The starting design is a nanobody that lies against a helix and neighboring strands of its target, a DUF2249 domain-containing protein from Hyphomicrobiales.

Target sequence: MTPIAAETERVIDIKDIDPRHRHMIIQQLVAHLAPGASLQLVVDHDPKPLRFQLEAKHGAHCQWTYLEQGPDIWRVRLQL

Starting nanobody: QVQLVESGGGSVQAGGSLRLSCVASGDISSIEELGWFRQAPGKEREGVAALDIKDGDKYYADSVKGRFTVSLDNAKNTVYLQMNSLKPEDTALYYCAAEILVYLGGGESEQQRYWGQGTQVTVSA

Backbone model:
């Protein structure tokens, strides 16, 4: 099912977003996720602060899976 | 297995203070993060404050920054939430939470969470 999974999941490289707007843009993307949908985030560090902010705004139902854990590239999947 | 027991909840007037405690026991060596969530009636359970065990970093919801402080006593395996300048909108059931990473295979890990039973905080106008 790889083609269908790739088509239903967006991958966002956070380094491509202006640091001043990262949290707002990611929060907007999360706010528009359909129930059961997922999003991948690619960053250069463990995104723990962002995870906590999402949990504070969107609740404890957000599931985090670390797909890659550094040291240079961190990749996480989040699902609501 | 991890067990979490909260205490310190109660009723106060707006502007007051409370200190919550959560004692962790069981397989506590696997805990990556200890923290606090809250749930008001009719709302989702939301993150309030958290502390990373390894590096000591602290995180706060925007609504509580400057008023709440999370801290850890390693000797007692106890995380605290000092709540100052309390407001009626802080009224909620407060849960202690422990975060662990569970290896899934293939280099993947999943964040999982253990919960306490909750302690009620009520702030009257």
């Amino acid at each position: 099912m790889t083609p269908i999974a790739a088509e239903t999941e967006r991958v966002i490289d956070i380094k491509d977003i202006d640091p001043r707007h990262r949290h707002m843009i990611i929060q907007q993307l999360v706010a528009h996720l359909a129930p059961g949908a997922s999003l991948q985030l690619v960053v250069d560090h463990d995104p723990k602060p962002l995870r906590f902010q999402l949990e504070a705004k969107h609740g404890a139902h957000c599931q985090w899976t670390y797909l890659e854990q550094g040291p240079d590239i961190w990749r996480v999947r989040l699902q609501l | 297995q991890v067990q979490l027991v909260e205490s310190g909840g109660g009723s106060v007037q707006a502007g007051g203070s409370l200190r919550l405690s959560c004692v962790a026991s069981g397989d506590i060596s696997s805990i990556e993060e200890l923290g606090w969530f809250r749930q008001a009636p009719g709302k989702e359970r939301e993150g309030v404050a958290a502390l990373d065990i390894k590096d000591g970093d602290k995180y706060y919801a925007d609504s509580v920054k400057g008023r709440f402080t999370v801290s850890l006593d390693n000797a007692k395996n106890t995380v605290y939430l000092q709540m100052n300048s309390l407001k009626p909108e802080d009224t909620a059931l407060y849960y202690c939470a422990a975060e662990i990473l569970v290896y899934l295979g293939g280099g993947e890990s999943e964040q999982q969470r253990y919960w306490g039973q909750g302690t009620q905080v009520t702030v009257s106008a």

Numbering runs sequentially along each chain, not by an antibody scheme. The binder's acidic E33, D52 and D55 pair with the target's R51 and K48, while its A50 and Y59 rest on target F52. Framework residues F37, R45, G47 and W115 meet the target around E55 and A60, and CDR3 follows the strand bearing target W64 and Y66. All structures and effects described here are model predictions, untested by experiment.

The first step combines D52E and E108F. Binder D52 forms a salt bridge with target K48, and binder E108 lies against target L67. The variant scores far below the starting design. It has no reliable pose, so neither the longer acid nor the new ring can be singled out.

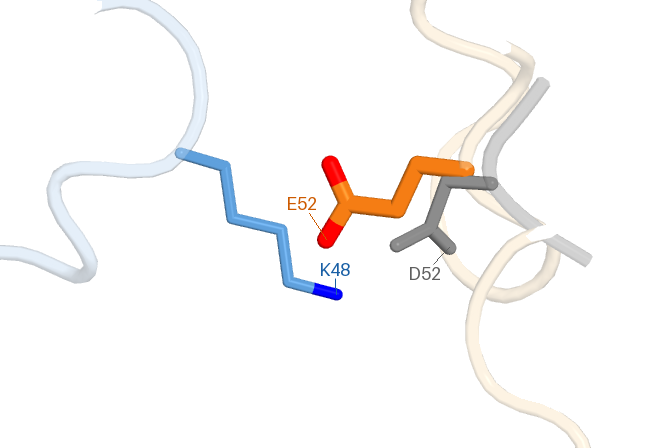
D52E beside target K48, with the old side chain gray, the new one orange and target residues blue. In every panel, a dashed line is a polar contact in that particular model; the discussion ignores those that don't recur across predictions.

Next come Y59H and G107Y. The tyrosine covers target P49 and F52, while the glycine grazes target Y66, L67 and Q69. This pair underperforms in silico. Its placement is uncertain; a smaller, more polar ring at 59 or lost flexibility at 107 could be responsible.

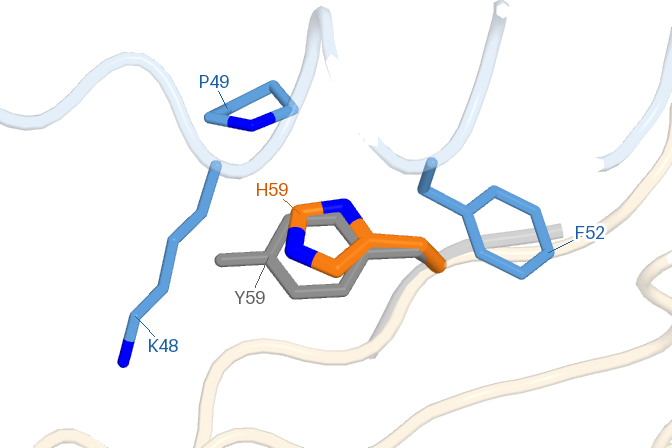
Y59H near target K48, P49 and F52.

L101T, E110I and R113Q alter CDR3, where L101 touches target Y66, E110 hydrogen-bonds to target Q63, and R113 bonds to the target's E55 side chain and A60 backbone. The result is predicted to bind worse. I110 finds target T65, but T101 loses steady contact, Q113 gives up the salt bridge, and framework backbone bonds to target E55 and A60 disappear. The charge at 113 may help hold that edge down.

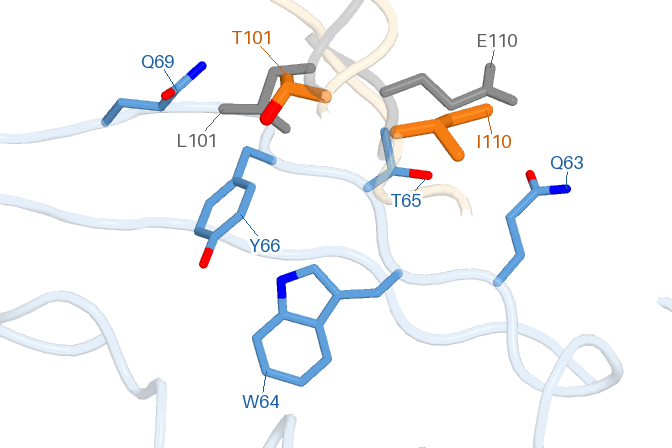
E110I and L101T along target Q63 to Y66 and Q69.

L104F and E108L change a leucine that brushes target T65 and the glutamate on target L67. The design falls far below the start. With no dependable pose, it offers no contacts to explain why the added hydrophobicity fares so poorly.

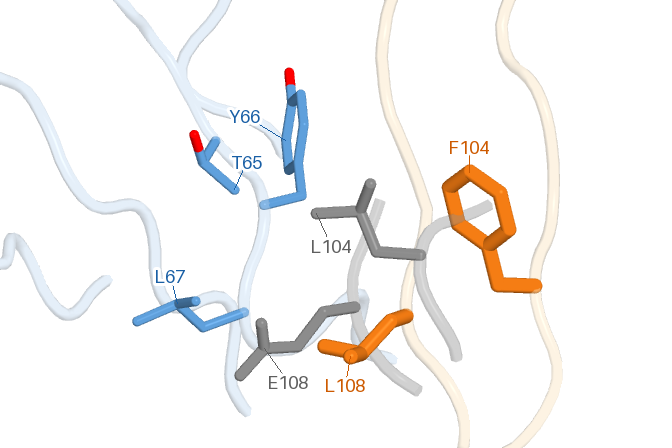
E108L and L104F by target T65, Y66 and L67.

L101W and R113K revisit the leucine on target Y66 and the arginine bonded to target E55 and A60. Together they underperform in silico. W101 spreads over target R51, W64 and Y66, and K113 keeps the salt bridge but drops the A60 bond. The contacts do not clearly explain the loss, a reminder that touching more need not score higher.

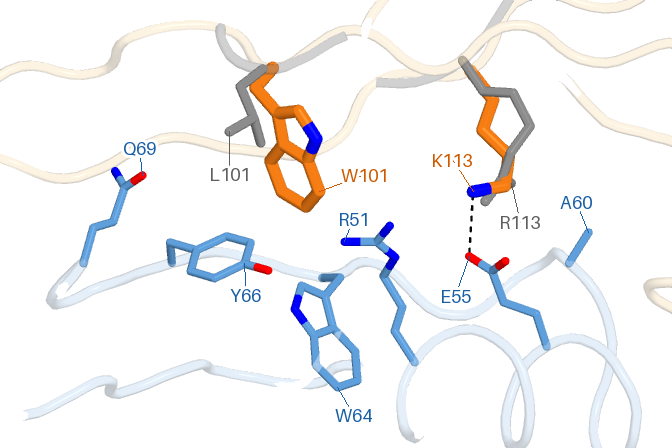
L101W and R113K with target R51, E55, A60, W64 and Y66.

A50N, Y59R and S109T replace both residues on target F52 and a serine that bonds to the target's Y66 backbone and Q69. Predicted binding is much worse. The model cannot place this variant reliably; polar side chains plausibly make poor partners for a phenylalanine ring.

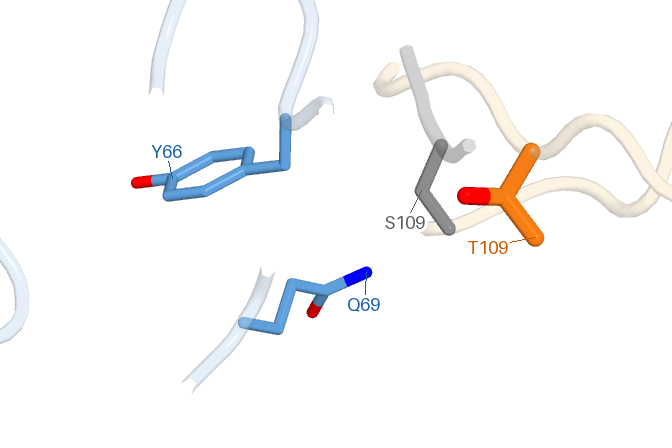
S109T near target Y66 and Q69, laid onto the earlier design's pose.

Y59W enlarges the ring on target P49 and F52, while L104F again changes the leucine near target T65. The pair scores far below the start and yields no trustworthy pose. Extra bulk at either position may be hard to accommodate.

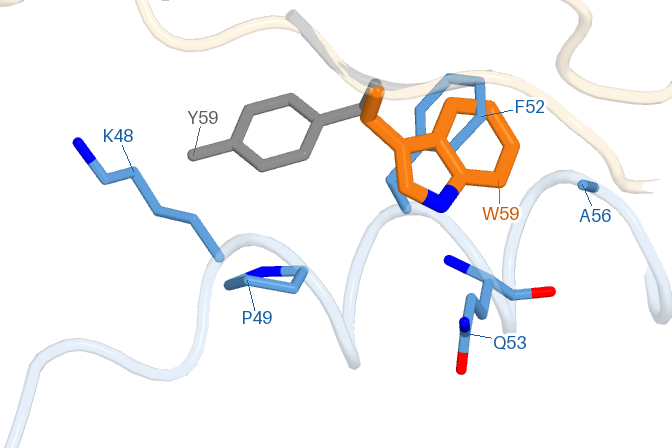
Y59W near target K48, P49 and F52, superimposed on the earlier design's pose.

E99D, S109A and Q111R form the next step. E99 sits near the like-charged target E55, S109 bonds to target Y66 and Q69, and Q111 hydrogen-bonds to target R51, E55, Q63 and W64. This variant outperforms the start in silico and becomes the best design so far. The shorter D99 withdraws from target E55, probably easing repulsion. A109 keeps the backbone bond to target Y66, and R111 packs against target W64 and R51, despite sharing the latter's charge. No single substitution can take the credit.

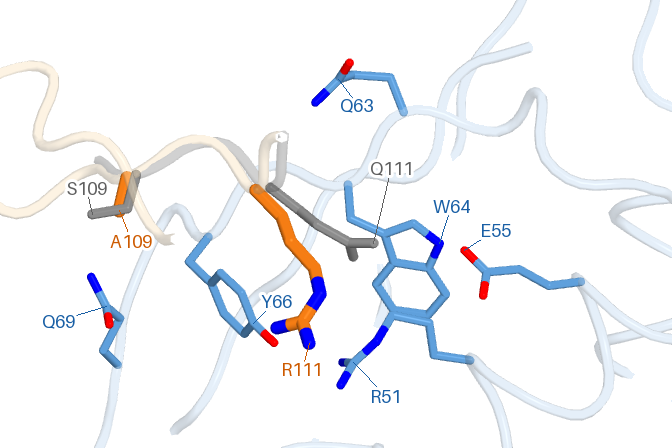
Q111R and S109A with target R51, E55, Q63, W64, Y66 and Q69.

On that design, I53L changes a residue without steady target contact, and R111Y replaces the arginine against target R51 and W64. The result is predicted to bind better, so both substitutions are carried forward. L53 still makes no lasting contact. Y111 nestles against target R51, W64 and Y66 and hydrogen-bonds to Y66, while binder D99 gains a salt bridge to target R51. A neutral ring likely suits this arginine and its aromatic neighbors better than another positive charge, although the substitution is not tested alone.

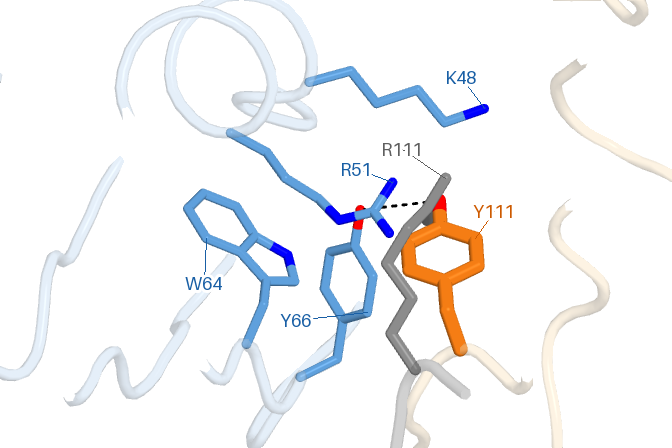
R111Y among target K48, R51, W64 and Y66.

Y103W and A109G involve a tyrosine skimming target Q69 and the alanine whose backbone pairs with target Y66. The variant scores about level with the best design so far, which is retained. Both contacts persist, suggesting that position 103 is peripheral and that 109 works mainly through its backbone.

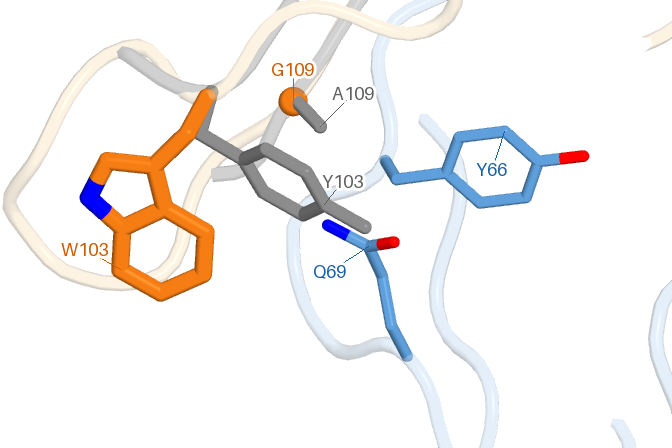
A109G and Y103W beside target Y66 and Q69.

A50I, D99E and Y103L alter the alanine on target F52, the aspartate paired with target R51, and the tyrosine near target Q69. They underperform by a wide margin in silico. I50 still meets F52 and E99 still reaches R51, but the longer acid again approaches target E55, and binder Y111 loses its hydrogen bond. Renewed repulsion is a likely contributor.

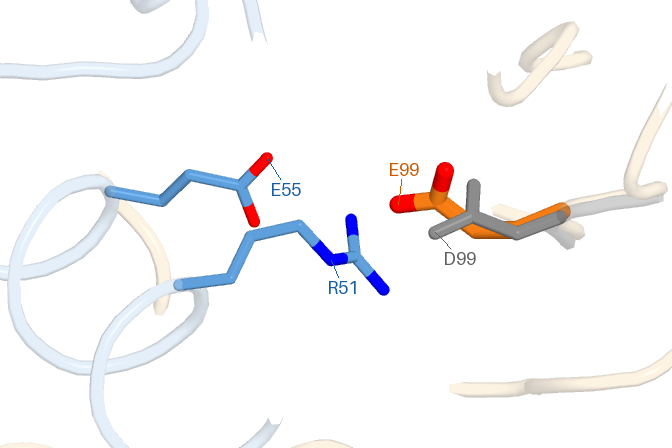
D99E with target R51 and E55.

D52P, G107S and E108I replace the salt-bridge partner of target K48, the glycine skirting the target strand, and the glutamate on target L67. This combination scores far below the best design so far. No reliable pose emerges, though proline cannot supply the charge that paired with K48.

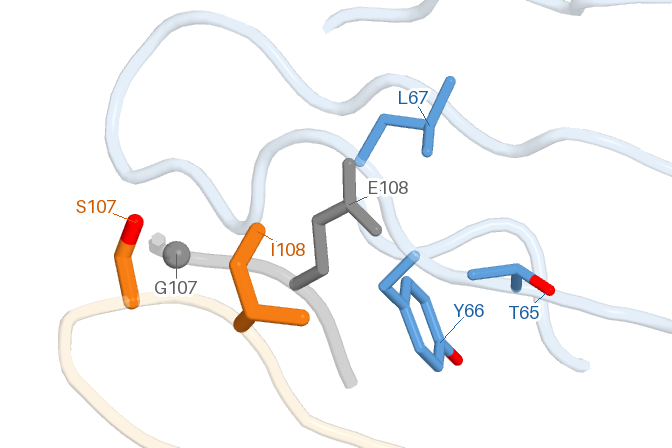
G107S and E108I by target T65, Y66 and L67, laid onto the earlier design's pose.

With D99E, E110P and R113Y, the partners of target R51 and E55 change, along with a glutamate lightly touching target W64 and T65. The variant is predicted to bind much worse. P110 rests on target T65, but E99 sits near target E55 without bridging to R51, and Y113 offers E55 only a hydrogen bond. As with Q113, the framework's backbone bonds vanish, again suggesting a role for positive charge at 113.

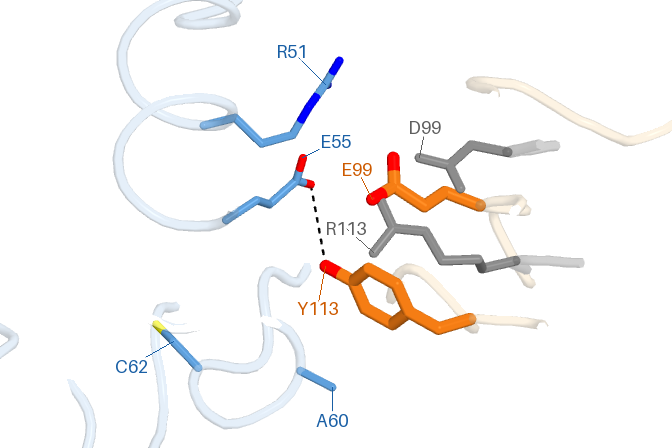
R113Y and D99E near target R51, E55 and A60.

A109P and R113K change the backbone partner of target Y66 and the arginine paired with target E55. The design drops far below the best design so far. Both interactions survive, while binder Y111 loses its hydrogen bond and binder E33 nears the like-charged target E55. Proline may strain the loop, but the contacts explain the large loss only partly.

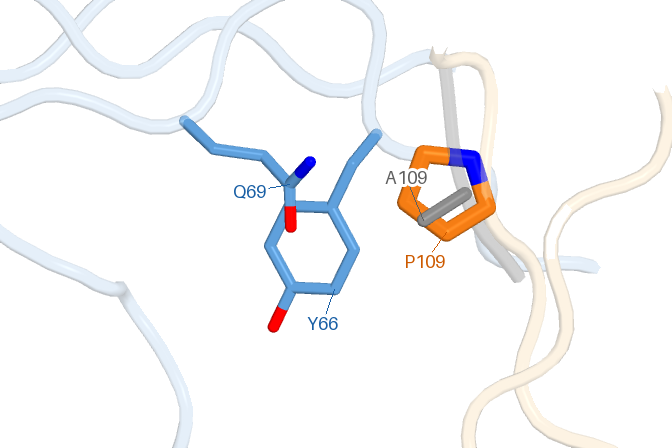
A109P next to target Y66 and Q69.

Y59S and L101E replace the side chains covering target P49, F52 and Y66. In silico, the pair underperforms heavily. S59 reaches F52 but not P49, E101 only grazes Y66 and target Q69, and binder Y111's hydrogen bond is lost. Small or charged residues probably cover these nonpolar surfaces poorly.

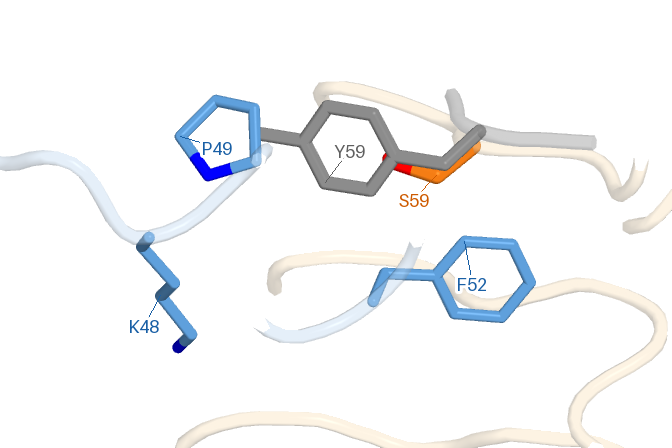
Y59S with target K48, P49 and F52.

Y59K and A109L act on the tyrosine over target P49 and F52 and the alanine along target Y66. Predicted binding is far worse. The pose is unreliable, so the cause is open: lysine might be repelled by target K48, or leucine might crowd the strand.

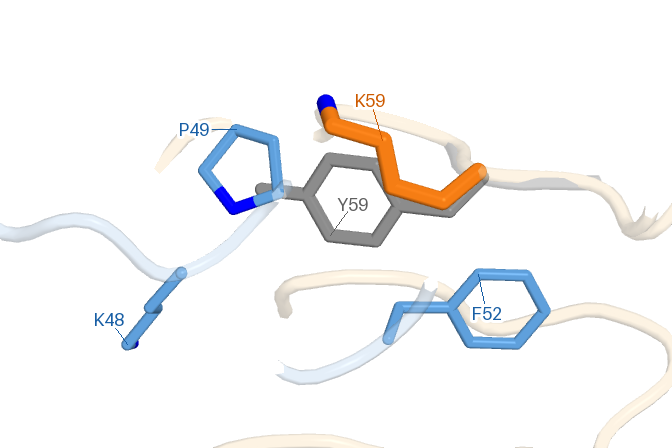
Y59K near target K48, P49 and F52, superimposed on the earlier design's pose.

E32D changes a residue with no stable target contact, while Y111T replaces the ring against target R51, W64 and Y66. The variant scores below the best design so far. D32 gains a salt bridge with target K48, and T111 hydrogen-bonds to target R51, Q63 and W64. However, T111 does not reach target Y66, and binder E33 loses its bridge to R51. The new polar contacts apparently fail to compensate.

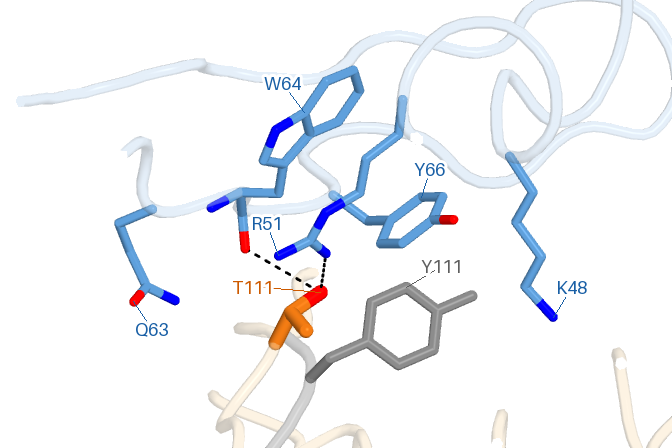
Y111T among target K48, R51, Q63, W64 and Y66.

The best design overall carries I53L, E99D, S109A and Q111Y. It has a confidently modelled interface and is predicted to bind far better than the starting nanobody.

Final sequence: QVQLVESGGGSVQAGGSLRLSCVASGDISSIEELGWFRQAPGKEREGVAALDLKDGDKYYADSVKGRFTVSLDNAKNTVYLQMNSLKPEDTALYYCAADILVYLGGGEAEYQRYWGQGTQVTVSA

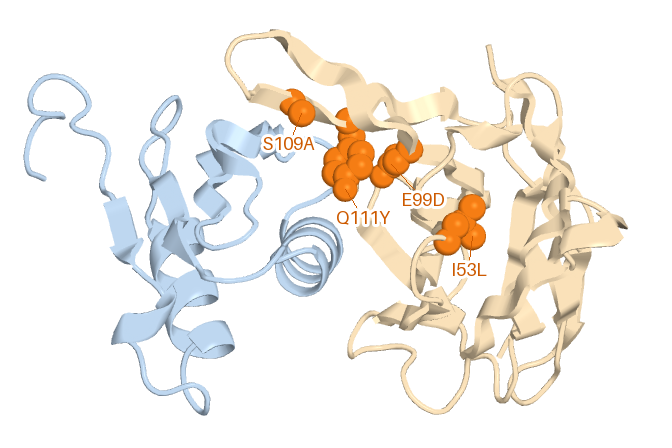
The final complex, with the target pale blue, the binder pale orange and side chains that differ from the start as orange spheres.

For this target, the predictions favor matching the helix's charges closely: binder D52 for target K48, E33 and the short D99 for target R51, and R113 for target E55. They favor tyrosine at 111 against target R51, W64 and Y66, with L101 alongside, and A50 and Y59 over the target's F52 patch. Position 109 suits a small residue that preserves backbone pairing with target Y66, while the framework should keep its hold around target E55 and A60.

The predictions disfavor a longer acid at 99, a neutral residue at 113, hydrophobic replacements for E108, and all the replacements tried for Y59. Because substitutions always come in groups, these are recurring patterns rather than isolated effects.